Designing an antibody Fv against a Clostridium DUF2922 family protein

The site on this Clostridium DUF2922 family protein poses a mixed chemical problem. Its strands and a short loop present arginines, aspartates and exposed backbone beside a small hydrophobic patch. A binder has to cover the nonpolar surface while replacing the hydrogen bonds that polar groups give up on leaving water.

Target sequence: MSKTLVMNFLTDQGRRASIRFKEVKDTIDDLTIVSVMDTIIEKNIFGTSSGELKVKDSAQIIDTAVQEVTI

Starting Fv: VH: QVQLVQSGAEVKKPGASVKVSCKASGYTSTYANMNWMRQAPGQGLEWMGWIFLKTRTPTYADKFQGRVTFTLDTSISTAYMELSRLRSDDTAVYYCARQNFGKSADQRFYWGQGTLVTVSS VL: DVVMTQSPLSLPVTLGQPASISCRSSQSWLDSYGDLELHWYLQKPGQSPQLLIYLASKRASGVPDRFSGSGSGTDFTLKISRVEAEDVGVYYCMQDAEAPLTFGQGTKLEIK

Backbone model:
Amino acid sequence: MSKTLVMNFLTDQGRRASIRFKEVKDTIDDLTIVSVMDTIIEKNIFGTSSGELKVKDSAQIIDTAVQEVTI
Amino acid sequence: QVQLVQSGAEVKKPGASVKVSCKASGYTSTYANMNWMRQAPGQGLEWMGWIFLKTRTPTYADKFQGRVTFTLDTSISTAYMELSRLRSDDTAVYYCARQNFGKSADQRFYWGQGTLVTVSS
Amino acid sequence: DVVMTQSPLSLPVTLGQPASISCRSSQSWLDSYGDLELHWYLQKPGQSPQLLIYLASKRASGVPDRFSGSGSGTDFTLKISRVEAEDVGVYYCMQDAEAPLTFGQGTKLEIK
């Protein structure tokens, strides 16, 4: 199983921007995700051509399962 | 639920300006873009731009850059769109539409009722 | 800019029969935001657009279950399982993943 954390933000212009972390732990919780997103905004280290990350919009964990087919 | 009520229909001559208002009622956060769209008679919808409510920062579609201005009066929960140097092909219904952010299972867009602007000589 | 292409542009349908409207985008959103920022609207004559389906497949509040949305990548479909008289109007797909926000050309559904 492979889990990807998608963190979605708005810039100071109101544009959408995302940061993705692949291979996150199965046990990552919502408070940790919120704290990481707050730190990303506070440290202002992920500037974009659409402005600075300003607002947390949403986050998702995308879980990918593989079913092997017997041939 | 947010409701958006726009100002009434307007008739303008070429070269004039028009200012359309959009008053929001109900609970409103600043985590939203107030969009402006238009629809010429018999045509599809066209995005003119937005203003981000939290920072009051406008973004204009290239086609309207230099002719349109978006402003806010937060004391009366009202957004404005002003279009200058009007031409006959600016005749359209103009909509405000609020794009909310966050994980709602409900609507992420609320539309005003539209404002007909007619530009004729 | 993301171009949204609808087909058909005109859709005459017999009452009680199914209808299907296609929307294709010039770009995919899955890698950028994690959600499909593709929405379907119905504009009845003389009215503002009304949301039917959001995030490609979710019905808006109060929308009958005969409306369904599906799709992924660049190909999206709105289906009406049994067309009723109140379904007449112009259907638009719209993306709000990135500026400029862009709409399909519209599909005019009529009862024949």

Binder residues carry H: or L: for the heavy or light chain, and target residues have no prefix. Numbering is sequential along each chain. All structures and outcomes here reflect a computer model's view of the interface, and none is a lab measurement.

1. For H:T55S with L:L30M, the predicted binding verdict is strongly unfavorable. In the starting design, H:T55 in CDR-H2 rests against D12 and hydrogen-bonds to its backbone, while L:L30 in CDR-L1 has no consistent target contact. The variant cannot be placed reliably. Serine keeps the hydroxyl but lacks a methyl group that may help orient it, though either mutation could be responsible.

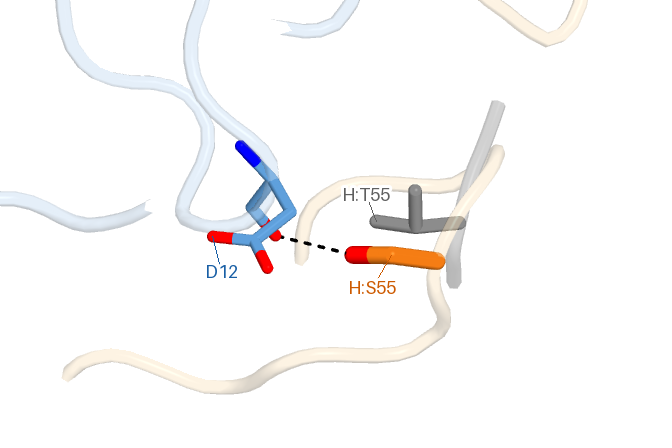
H:T55S beside D12, with the old side chain gray, the new one orange and the target blue. Each close-up shows one of several predicted models, with close polar atoms joined by dashes; the text goes by what most predictions agree on, which may be fewer bonds.

2. The modelled affinity with H:F52I and L:E37Q falls far below that of the running best. H:F52 in CDR-H2 lies against L10, D12, Q13 and G14, and L:E37 in CDR-L1 forms a salt bridge with R16. No dependable binding geometry emerges, and losing either the flat ring or the negative charge could explain that.

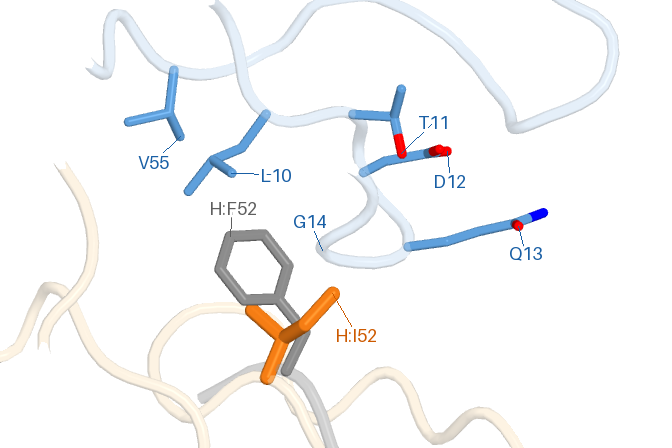
H:F52I overlaid on the earlier pose, with L10 through G14 and V55.

3. In the computations, H:F52G alone is predicted to weaken binding greatly. Glycine removes the whole side chain that covers L10 and the D12 to G14 turn, and the complex becomes uncertain. This suggests that the ring is an anchor, although added backbone flexibility may also hurt.

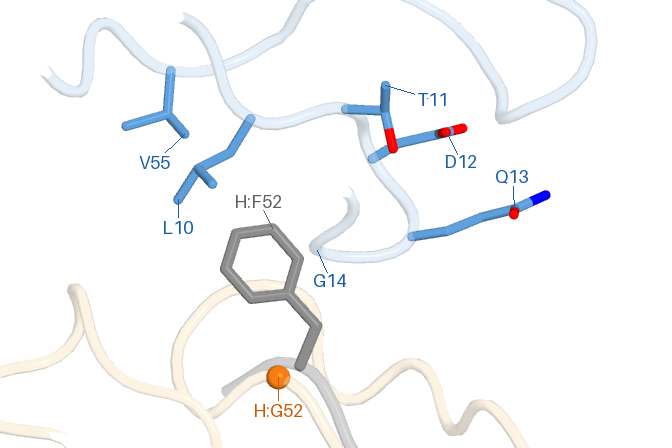
H:F52G overlaid on the earlier pose, with L10 through G14 and V55.

4. Looking at H:W50E with L:D31Q, the computed verdict is unfavorable. H:W50 in CDR-H2 hydrogen-bonds to the Q13 backbone and covers G14 and R15, while the backbone of L:D31 in CDR-L1 bonds to R20. Glutamate offers neither the indole's broad face nor its hydrogen bond donor, but with paired mutations and no trustworthy pose, that explanation is tentative.

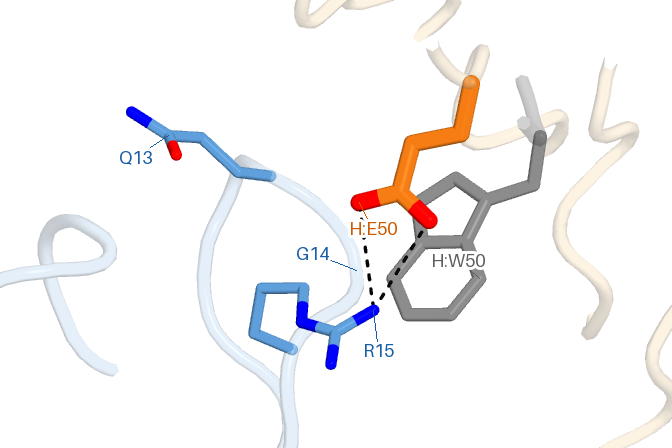
H:W50E with Q13, G14 and R15.

5. The predicted affinity conferred by H:K54Y exceeds that of the running best. Lysine at this CDR-H2 position touches V55, whereas tyrosine lies against both V55 and the target's own K54. The ring probably supplies more packing surface while removing a positive charge near another lysine. This mutation is carried forward.

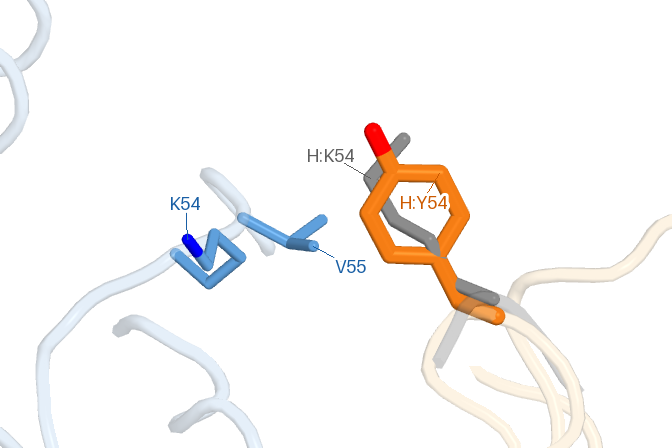
H:K54Y with the target's K54 and V55.

6. L:D96N is predicted to leave binding about unchanged. This CDR-L3 residue keeps its backbone hydrogen bond to R16 but loses the salt bridge. Among other shifts, H:R108 no longer sits near the like-charged R16, and L:S32 gains a bond to the R16 backbone, which may compensate. The running best keeps aspartate.

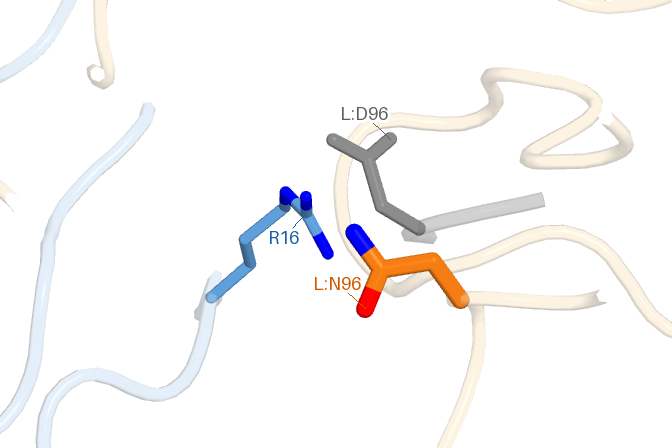
L:D96N beside R16.

7. For H:T55V, the modelled binding verdict is unfavorable. Valine resembles threonine in shape and still touches D12, but cannot hydrogen-bond to its backbone. H:T57 picks up such a bond while losing contact with Q13. Shape alone therefore seems insufficient at H:55.

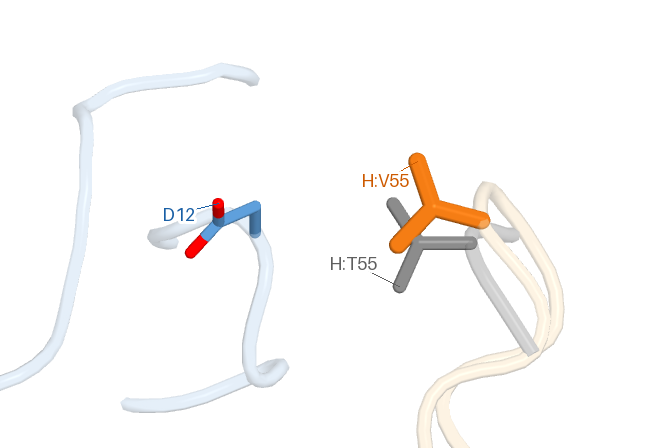
H:T55V beside D12.

8. The computed affinity with H:F101L and L:D31S surpasses that of the running best. In CDR-H3, H:F101 contacts L10 and R16; leucine contacts L10 and G14, and its backbone hydrogen-bonds to R16, as does that of H:N100. L:S31 gives up the aspartate's backbone bond to R20. A smaller side chain may let CDR-H3 settle closer, but neither mutation is tested alone. Both are carried forward.

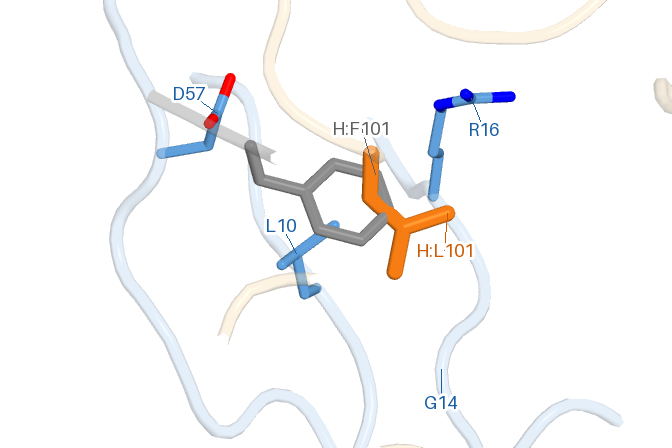
H:F101L with L10, G14, R16 and D57.

9. Together, H:L101P and L:A99V are predicted to strengthen binding. Proline keeps the L10 contact and the backbone bond to R16, and leans on R16 in place of G14. In CDR-L3, valine packs against R15, which alanine only grazes. H:K103 also reaches Q60. A stiffer loop, better coverage of the R15 side chain, or both could be at work. Both mutations join the running best.

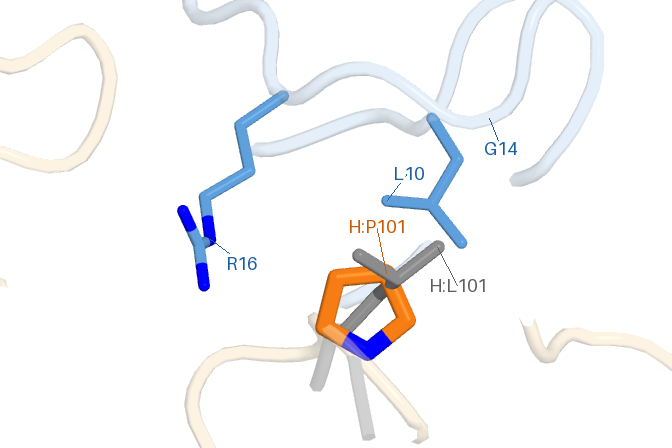
H:L101P with L10, G14 and R16.

10. Looking at H:K103A, the predicted verdict is unfavorable. This CDR-H3 lysine lies against Q60 and bonds to D57 through its backbone, while alanine holds no lasting contact. H:P101 and L:S32 also lose their packing against R16. Lysine's reach, and perhaps its charge near D57, seems to help seat the loop.

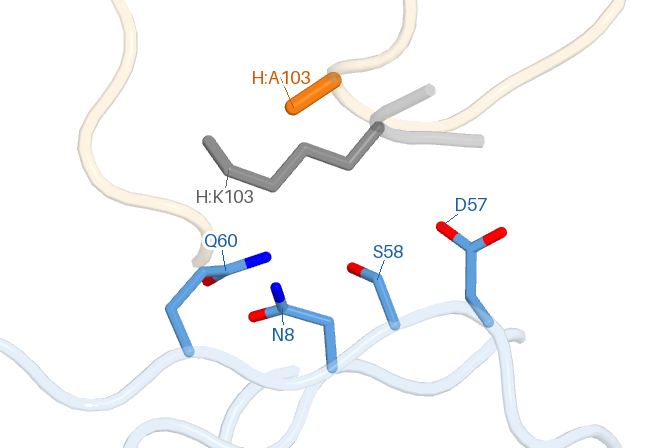
H:K103A with N8, D57, S58 and Q60.

11. The expected affinity with H:F52S and H:G102Y trails that of the running best by a wide margin. Serine removes the ring over L10 and the turn, and tyrosine adds bulk where a CDR-H3 glycine only brushes D57. No reliable complex is predicted. Given variant 3, losing the ring may be enough, so this says little about the tyrosine.

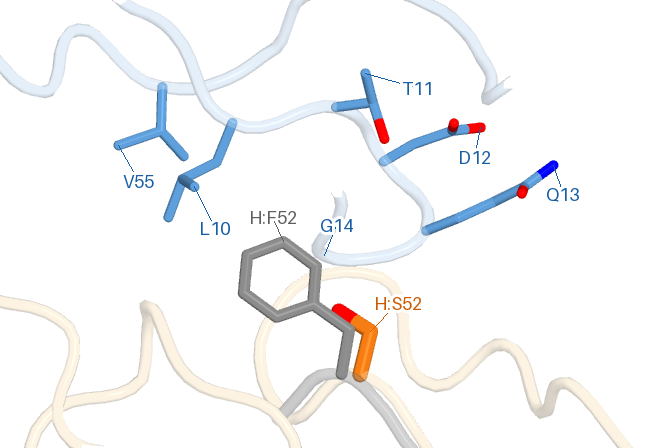
H:F52S overlaid on the earlier pose, with L10 through G14 and V55.

12. H:T57R with H:K103A is predicted to weaken binding. In CDR-H2, arginine keeps the Q13 contact and trades threonine's bond to the D12 backbone for a salt bridge with D12. H:A103 retains the backbone bond to D57 this time but loses Q60. Since H:K103A is unfavorable alone, the arginine may be harmless, but its salt bridge does not rescue the pair.

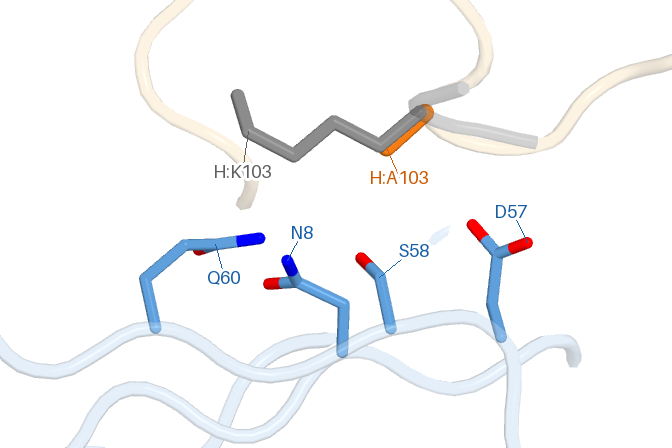
H:K103A with N8, D57, S58 and Q60.

13. For H:Y31D with H:K103A, the computed verdict is unfavorable. H:Y31 in CDR-H1 rests on V55, whereas aspartate, a poor match for nonpolar surface, merely skims L10. H:A103 keeps its backbone bond to D57 and again loses Q60. The aspartate's effect cannot be separated from the alanine's.

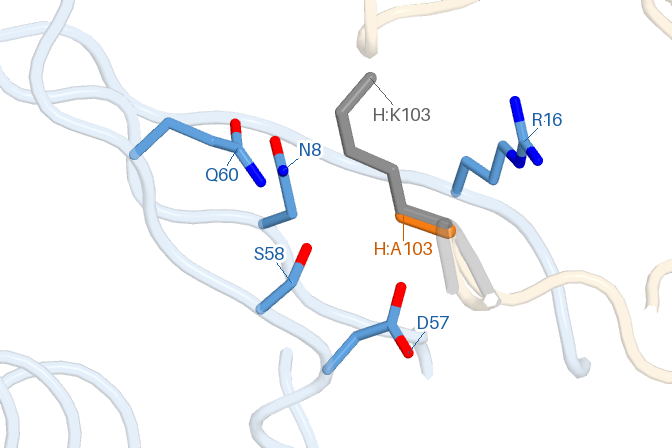
H:K103A with N8, R16, D57, S58 and Q60.

14. The modelled affinity conferred by H:N33F lies far below that of the running best. This CDR-H1 asparagine sits against G14 and hydrogen-bonds to its backbone. With phenylalanine, the Fv finds no convincing placement. The ring cannot make that bond and is probably too large for such a close approach.

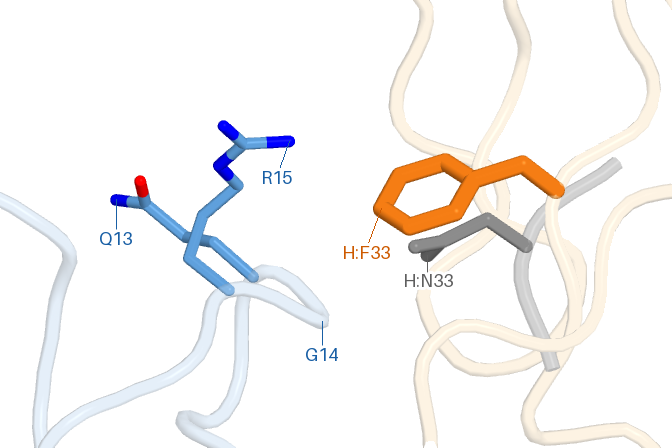
H:N33F with Q13, G14 and R15.

15. L:G34A is predicted to leave binding much the same. Both glycine and alanine at this CDR-L1 position only just reach R20. Elsewhere, H:S104 gains hydrogen bonding to D57 as L:Y33 loses it, and some light chain packing disappears. These shifts may roughly cancel, and glycine stays.

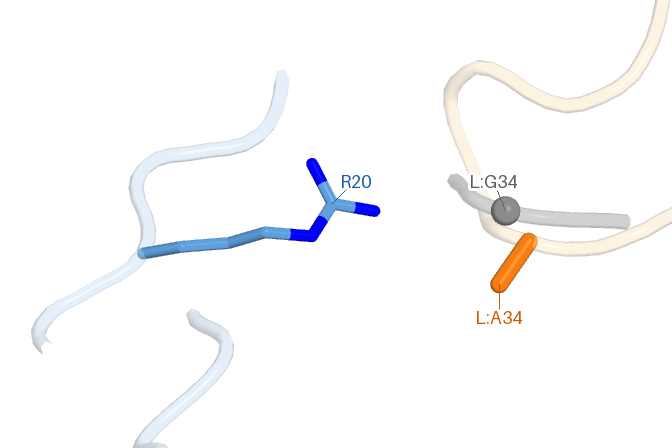
L:G34A beside R20.

16. Looking at H:P101Q with L:S32W, the predicted verdict is unfavorable. Glutamine keeps L10 and the backbone bond to R16, and adds a bond to the G14 backbone, but stops packing against R16. In CDR-L1, tryptophan spreads onto N8, F9 and L10 and still bonds to S18, but forfeits serine's hydrogen bonds with R16 and R20. Its neighbor L:Y33 also loses hold of F9. The extra bulk may disrupt a close polar fit, though losing proline could contribute.

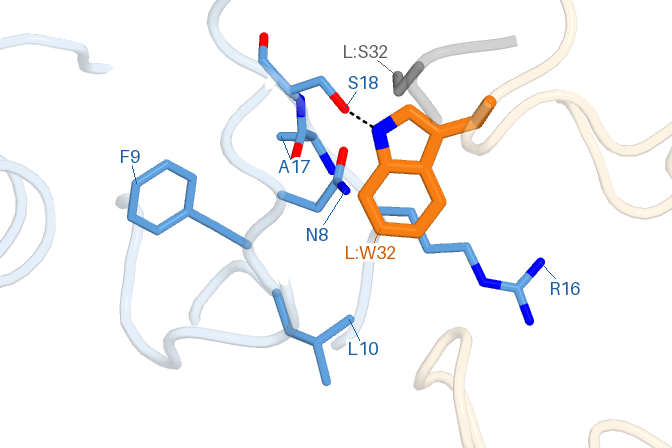
L:S32W with N8, F9, L10, R16, A17 and S18.

17. The computed affinity with H:P101L and H:G102L roughly equals that of the running best. H:L101 keeps L10 and the backbone bond to R16, moving its other packing from R16 to G14. H:L102 covers L10 and D57, where glycine hardly reaches D57. Lost light chain packing against R16 and F9 may offset that gain. Proline seems replaceable in this pairing, but neither mutation is kept.

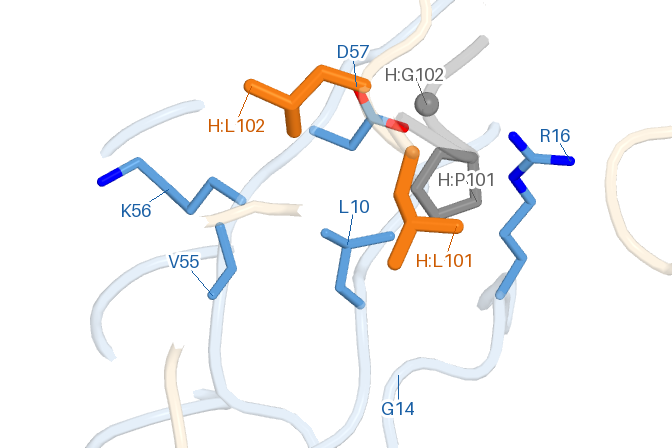
H:P101L and H:G102L with L10, G14, R16 and V55 through D57.

The best design overall is variant 9, which differs from the start by H:K54Y, H:F101P, L:D31S and L:A99V. Its predicted binding is far better than the start's, and its interface is modelled with moderate confidence.

Final Fv: VH: QVQLVQSGAEVKKPGASVKVSCKASGYTSTYANMNWMRQAPGQGLEWMGWIFLYTRTPTYADKFQGRVTFTLDTSISTAYMELSRLRSDDTAVYYCARQNPGKSADQRFYWGQGTLVTVSS VL: DVVMTQSPLSLPVTLGQPASISCRSSQSWLSSYGDLELHWYLQKPGQSPQLLIYLASKRASGVPDRFSGSGSGTDFTLKISRVEAEDVGVYYCMQDAEVPLTFGQGTKLEIK

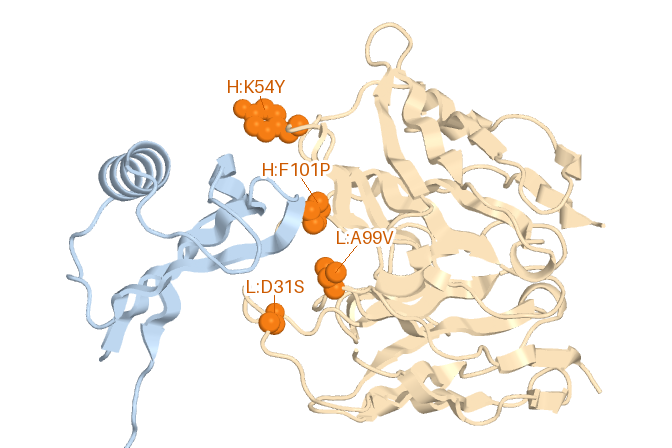
The final complex, with the target pale blue, the binder pale orange and side chains that differ from the start as orange spheres.

The predictions favor, above all, a close fit around L10 and the D12 to G14 turn. That means phenylalanine at H:52, a small hydrogen-bonding asparagine at H:33 and threonine at H:55, each supported by a single mutation. Tryptophan at H:50 belongs to the same group on less direct evidence. Around this core, they favor tyrosine at H:54 against V55 and a long lysine at H:103 reaching Q60.

Paired mutations point more tentatively to proline or leucine at H:101 over L10, valine at L:99 against R15, and serines at L:31 and L:32, the latter bonding along the R16 to R20 strand while L:Y33 engages F9 and D57. Individual salt bridges are a less dependable guide, since the one from L:D96 can go at no clear predicted cost. Avoid removing the H:52 ring, crowding G14, trimming H:103 to alanine, or giving up hydrogen bonds to the target's backbone for the sake of bulk.